# Editing a minibinder against a TfoX N-terminal domain-containing protein

The target was a TfoX N-terminal domain-containing protein: MAYDADFGEWVREHFQALGRLEIKRMFGGAGVYASGVIFALLDDGVVWLKGDEALGEAFEAAGSRPFTFPTKDGRTMSMSYWTLPETALDDPDEAVDWARRSLAVAVRKASGKTPKSATSSARRSERRA

The starting binder was: SLPEERLLRMIITDEYMTSKNPSPRATRLYRRFLRRQAAEEGGEIDIDDFLDDAEEVLEALSE

The predicted pose of the binder on its target:
Amino acid sequence: MAYDADFGEWVREHFQALGRLEIKRMFGGAGVYASGVIFALLDDGVVWLKGDEALGEAFEAAGSRPFTFPTKDGRTMSMSYWTLPETALDDPDEAVDWARRSLAVAVRKASGKTPKSATSSARRSERRA
Amino acid sequence: SLPEERLLRMIITDEYMTSKNPSPRATRLYRRFLRRQAAEEGGEIDIDDFLDDAEEVLEALSE
């Protein structure tokens, strides 16, 4: 399902406690920005939140799934994005709490304070597959 | 397009733009990835080729 403007409006309202958000269409989905920093992706009616290893563990403990895709050699690569926990869909305060944590990770990554690794996000995620 | 395709395009773009000093190889592979996507506009992409390109870009960004 392509980007749906009604879904984007729901996202703005559901996460409004974060402040002003910009939603920019891309590749049939959308990126969600706070103060010029992308922290979430919208695709096919799903909110995907940016994370790191520690936040990803918290996401998965809450029932979220990492984004994964199969590689040529039969392994699974995981990216540093997780679905918004289902409980947060009906709880804006919980959703905002998750989003604040994702935004902090995104700000840190954009500032260059996250150590550059010899492994990609995908490679780190492979250990979890 | 497949859900994996859309998300990977968004994620790879974010990863490349967030990288402060991508290597020349990473930049070359990212630009190739973009050119092949543009060339396949309006038609179905070979998913295996797309995933191979995506994997190469991501590996190069981790170097």

All structures and binding outcomes here were computed, and none was measured.

## The end of helix 3

Given E59D, the first variant was expected to bind about as well as the starting design. Binder E59 had no consistent partner on the target, while the shorter aspartate formed a salt bridge with target R124. Binder I11 also picked up target L41. Salt bridges can cost as much in lost hydration as they return, which may explain the tie. The starting sequence remained the working design.

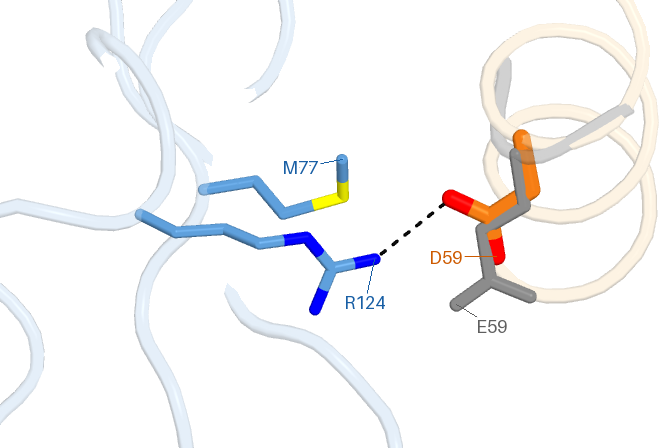
E59D near target M77 and R124, with the old side chain in gray, the new one in orange and target residues in blue. Each close-up shows one of several predicted models, with close polar atoms joined by dashes; the text goes by what most predictions agree on, which may be fewer bonds.

## The target-facing side of helix 1

Modelling L7I suggested much better binding. Binder L7 had rested against target L41, W48 and F67. Isoleucine kept both aromatic partners and traded L41 for D43. The two side chains are the same size, but isoleucine branches closer to the backbone, so the gain probably came from a better match in shape. L7I entered the working design.

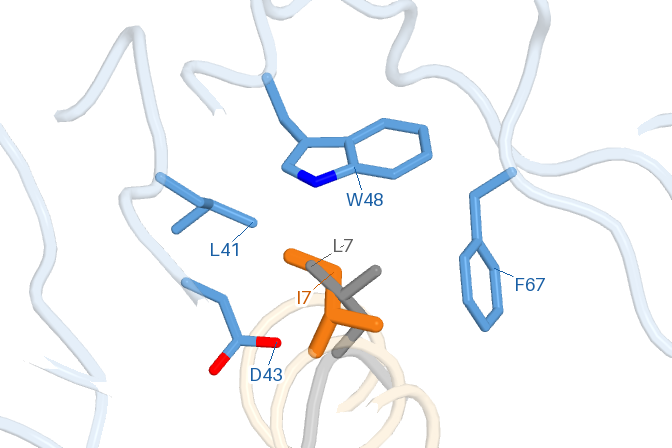
L7I with target L41, D43, W48 and F67.

I11F, compared with the working design, was predicted to reduce affinity sharply. Binder I11 had nestled among target F67, M79 and Y81. With phenylalanine, the binder could not be placed reliably, leaving no new contacts to interpret. A rigid ring may simply have been too large for that space. I11 stayed.

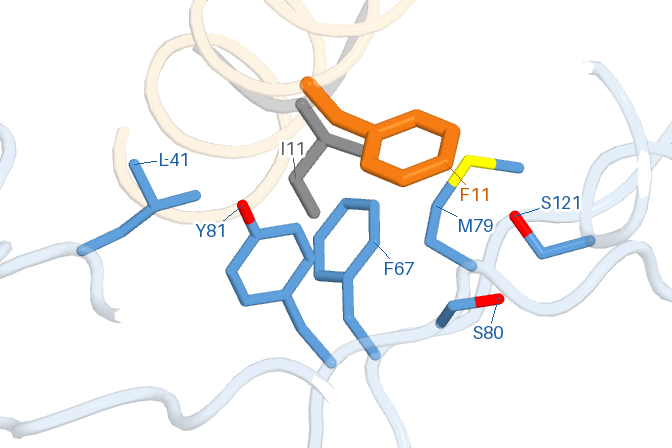
I11F with target L41, F67, M79 and Y81.

The binder bearing D14Q was predicted to hold the target far more weakly than the working design. Binder D14 had made a salt bridge with target K50 and a hydrogen bond to Y81. Neutral glutamine made neither and lay against target I38 instead. Binder T18 also lost target K109, and binder L34 lost target F27. Removing the charge opposite the lysine was a likely cause, and D14 was retained.

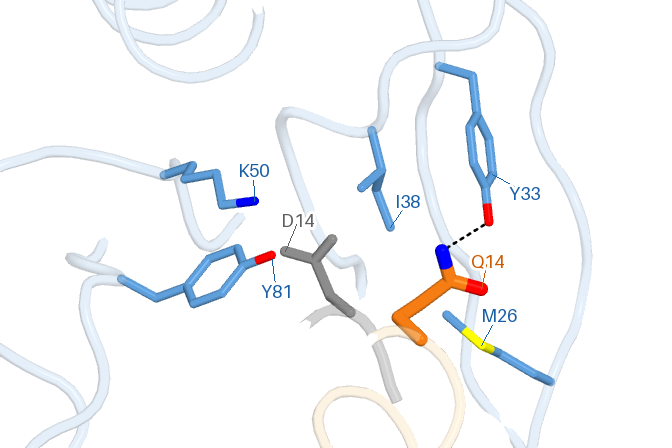
D14Q with target I38, K50 and Y81.

Let's talk about R6L, which hurt predicted binding. Binder R6 had touched target A2, F27, G28 and D43, forming a salt bridge with the last. Leucine met target D43, W48 and F67, and the binder as a whole sat differently. The arginine may therefore have helped set the binder's orientation. The edit was dropped.

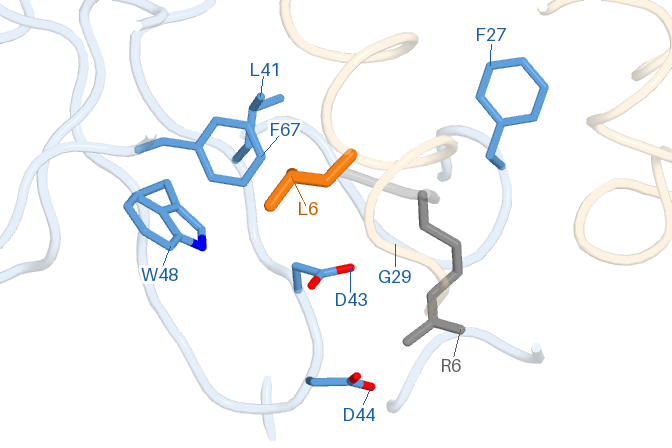
R6L with target F27, D43, W48 and F67.

Consider E15I, which weakened binding in the model. Binder E15 had only grazed target M79, S80 and S121, and isoleucine grazed M79 alone, while binder D14 gained a contact with target I38. At such a peripheral position, a hydrophobic side chain probably found too little burial to justify replacing a well-hydrated glutamate. E15 stayed.

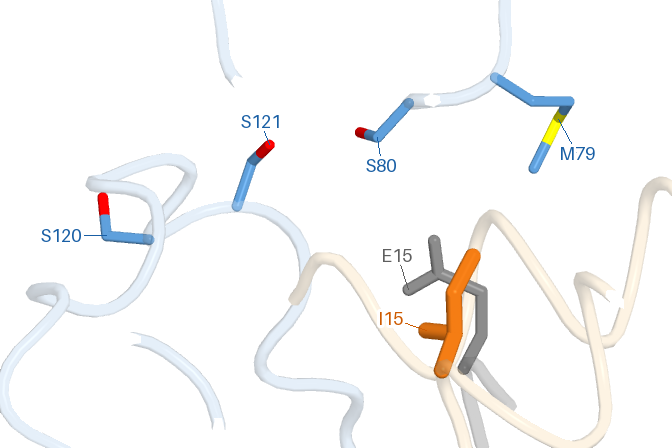
E15I with target M79, S80 and S121.

With D14Y, the variant was expected to fall far short of the working design. Tyrosine gave up the aspartate's bonds to target K50 and Y81, reached target M26, G31, I38 and L41, and hydrogen-bonded to the G31 backbone. Binder E15 took over both abandoned partners, but that did not rescue the variant. As with D14Q, binder T18 and L34 lost target K109 and F27, respectively, suggesting that aspartate at this exact position helped seat the wider interface. The edit was not kept.

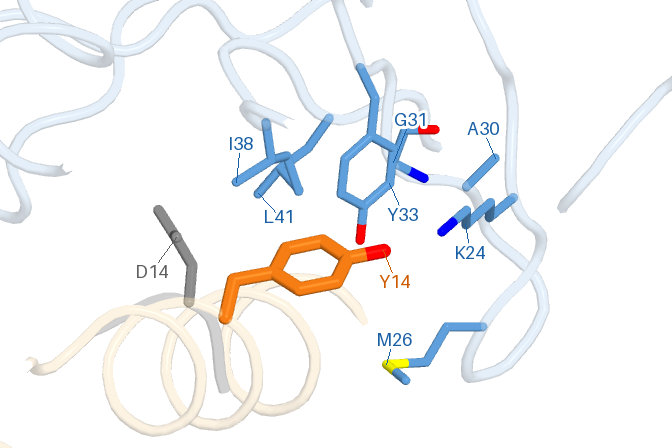
D14Y with target M26, G31, I38 and L41.

## Helices 1 and 3 against the target's aromatic residues

Evaluating L58Y pointed to much poorer predicted binding. Binder L58, on helix 3, had fitted against target F69, M77, M79 and A122. Tyrosine kept only M79 and added a hydrogen bond to target S80. Elsewhere, binder L8 gained target M79, but binder E4 lost target F67 and binder L34 lost target F27. The new hydrogen bond apparently could not replace leucine's fit in this nonpolar patch, and L58 stayed.

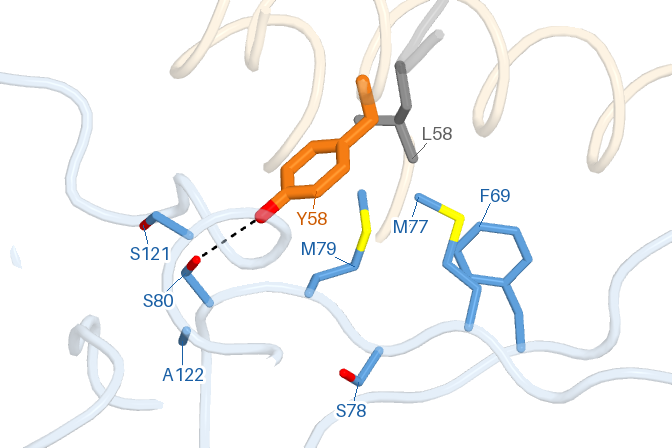
L58Y with target F69, M77, M79, S80 and A122.

Relative to the working design, I7Y was predicted to lower affinity greatly. Binder I7 had sat against target D43, W48 and F67, whereas the tyrosine variant gave no trustworthy bound arrangement. Excess bulk was a plausible cause, though there were no reliable contacts to confirm it. I7 was retained.

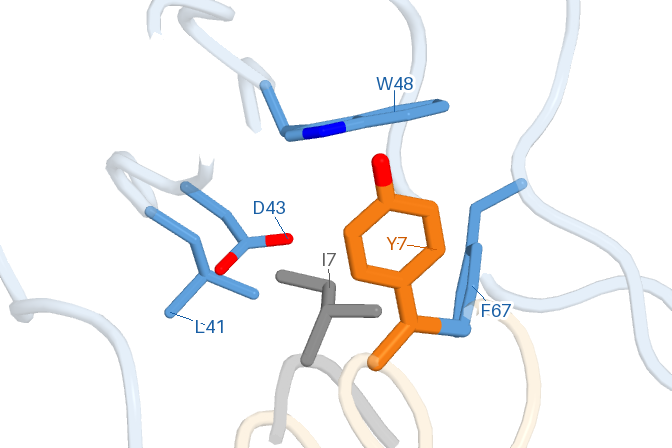
I7Y with target L41, D43, W48 and F67.

The binder carrying R9Y stuck to the target much less well in the model. Both side chains at this helix 1 position lay against target F27, but their neighbours rearranged. Binder M10 and L34 lost F27, with M10 gaining target G28 and binder Q37 reaching F27. Binder D14 also gained target I38, and binder T18 lost target K109. The new ring may have disturbed the packing around F27, and the edit was discarded.

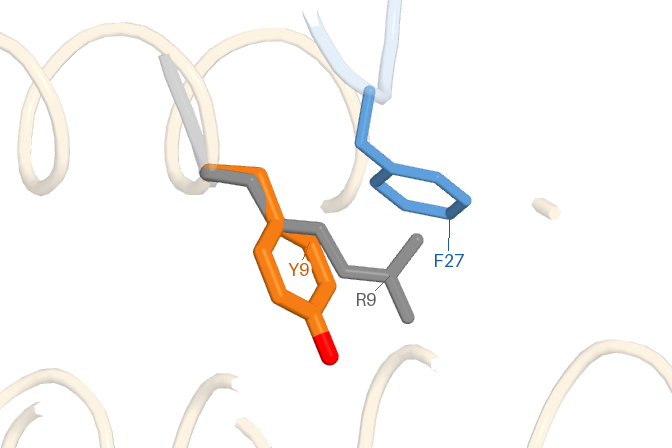
R9Y with target F27.

As for L58G, it badly hurt predicted binding. Glycine made no lasting contact where leucine had met target F69, M77, M79 and A122. Binder D14 and Q37 gained target I38 and F27, respectively, while binder T18 lost target K109. Glycine also tends to destabilize helices. Together with L58Y, this suggested that the patch needed filling by a nonpolar side chain of about leucine's size. L58 again stayed.

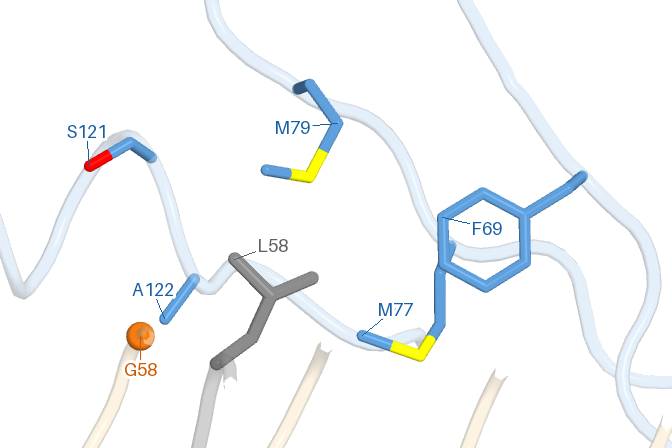
L58G with target F69, M77, M79 and A122.

Take I7F, which made computed binding much worse. Phenylalanine kept isoleucine's partners, target D43, W48 and F67, and added L41 and Y81. Binder D14 and Q37 again gained target I38 and F27, but binder R6 lost its packing against target A2 and D43. The ring may have wedged this end of helix 1 out of place, consistent with the tyrosine result. Touching more residues did not mean fitting better, and I7 was kept.

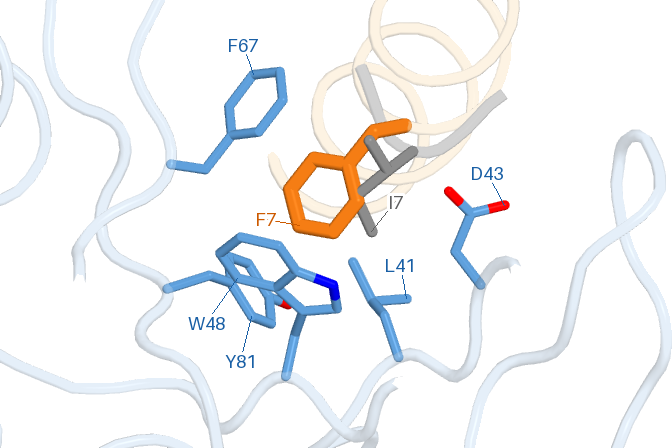
I7F with target L41, D43, W48, F67 and Y81.

## Around the rim of the interface

Given E15L, the variant was expected to bind less well than the working design. Leucine brushed only target M79, losing glutamate's faint contacts with S80 and S121, while binder I11 gained target L41. These small shifts explained little, but the outcome echoed E15I and supported keeping this position polar. The working design did not change.

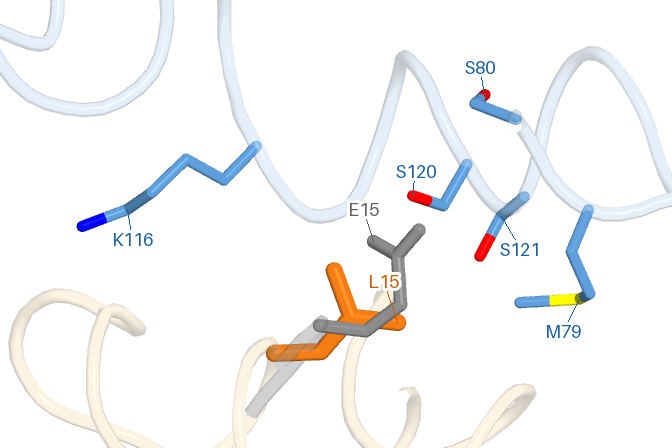
E15L with target M79, S80 and S121.

Modelling P3Y suggested poorer binding. Binder P3, at the start of helix 1, had skimmed target D43 and D44. Tyrosine skimmed only D43, and binder I7 lost its own contact with that residue. Proline often suits the first turn of a helix, so it may have helped position the residues that followed. P3 stayed.

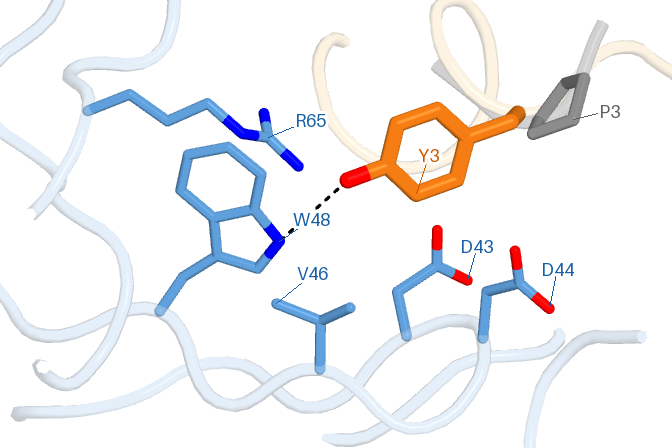
P3Y with target D43, D44 and W48.

L51Y, compared with the working design, was predicted to enhance affinity. At this helix 3 position, tyrosine lay against target F69 and P70, just as leucine had. Binder A54 gained a contact with F69, while binder M10 lost target D43. Aromatic rings pair well with both proline and phenylalanine, which may have let helix 3 settle more snugly. L51Y joined L7I in the working design.

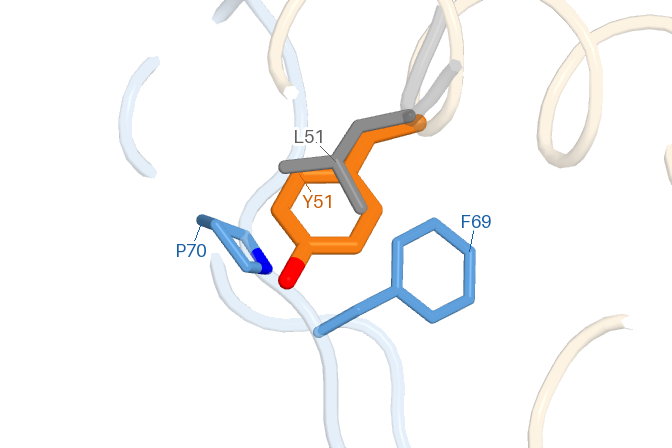
L51Y with target F69 and P70.

The binder bearing T18W was expected to bind far more weakly than this updated working design. Binder T18, near the end of helix 1, had touched target K109, whereas tryptophan touched A110 instead. The large indole may have fitted poorly beside the target helix, though that one exchange did not explain the size of the loss. T18 stayed.

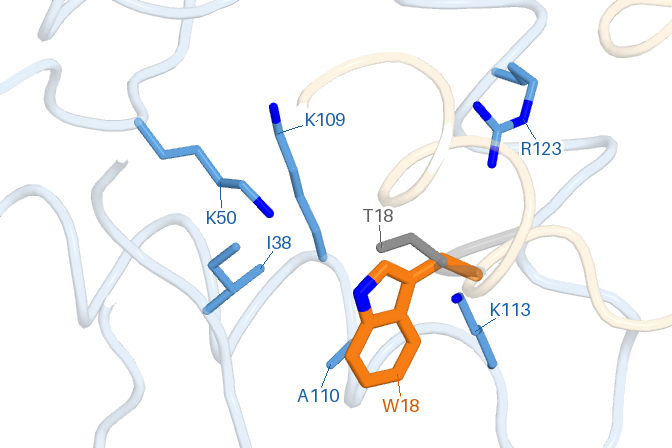
T18W with target K109 and A110.

Let's look at Y51W, which cut predicted binding severely. Tryptophan contacted the same target residues as binder Y51, F69 and P70, so the contacts offered no explanation. Since tyrosine beat both leucine and tryptophan, the site may have suited a single ring better than a fused pair. Y51 was retained.

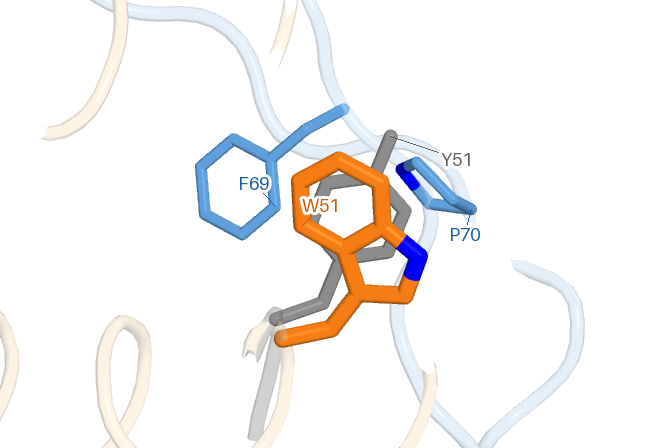
Y51W with target F69 and P70.

## The interface as a whole

The best design carried L7I/L51Y, had a confidently modelled interface and was predicted to bind far better than the start: SLPEERILRMIITDEYMTSKNPSPRATRLYRRFLRRQAAEEGGEIDIDDFYDDAEEVLEALSE

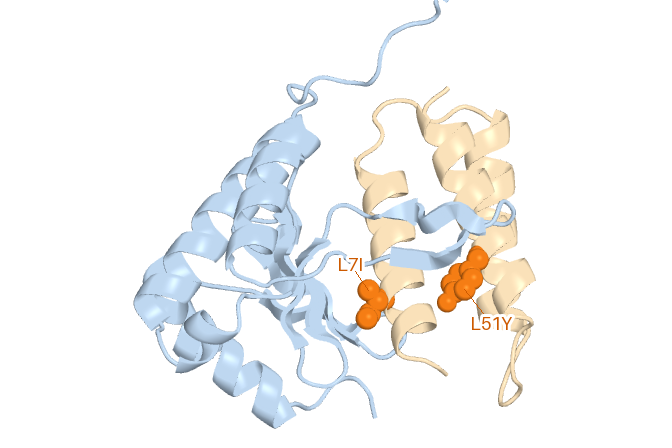
The final complex, with the target in pale blue, the binder in pale orange and the L7I/L51Y side chains as orange spheres.

The predictions favored medium-sized aliphatic side chains at the hydrophobic centre: binder I7 against target W48 and F67, binder I11 against target L41, F67, M79 and Y81, and binder L58 against target F69 and M79. Every aromatic replacement tried at those positions did much worse, as did glycine at 58. An added ring helped only at binder position 51, where tyrosine met target F69 and P70.

Around that centre, the predictions favored keeping two charge pairs, binder R6 with target D43 and binder D14 with target K50, along with the hydrogen bond from D14 to target Y81. They also favored binder R9 beside target F27, a small threonine at 18, proline at 3 and glutamate at 15. The changes to avoid were removing those charges, making position 15 hydrophobic, and putting tryptophan at 18 or 51.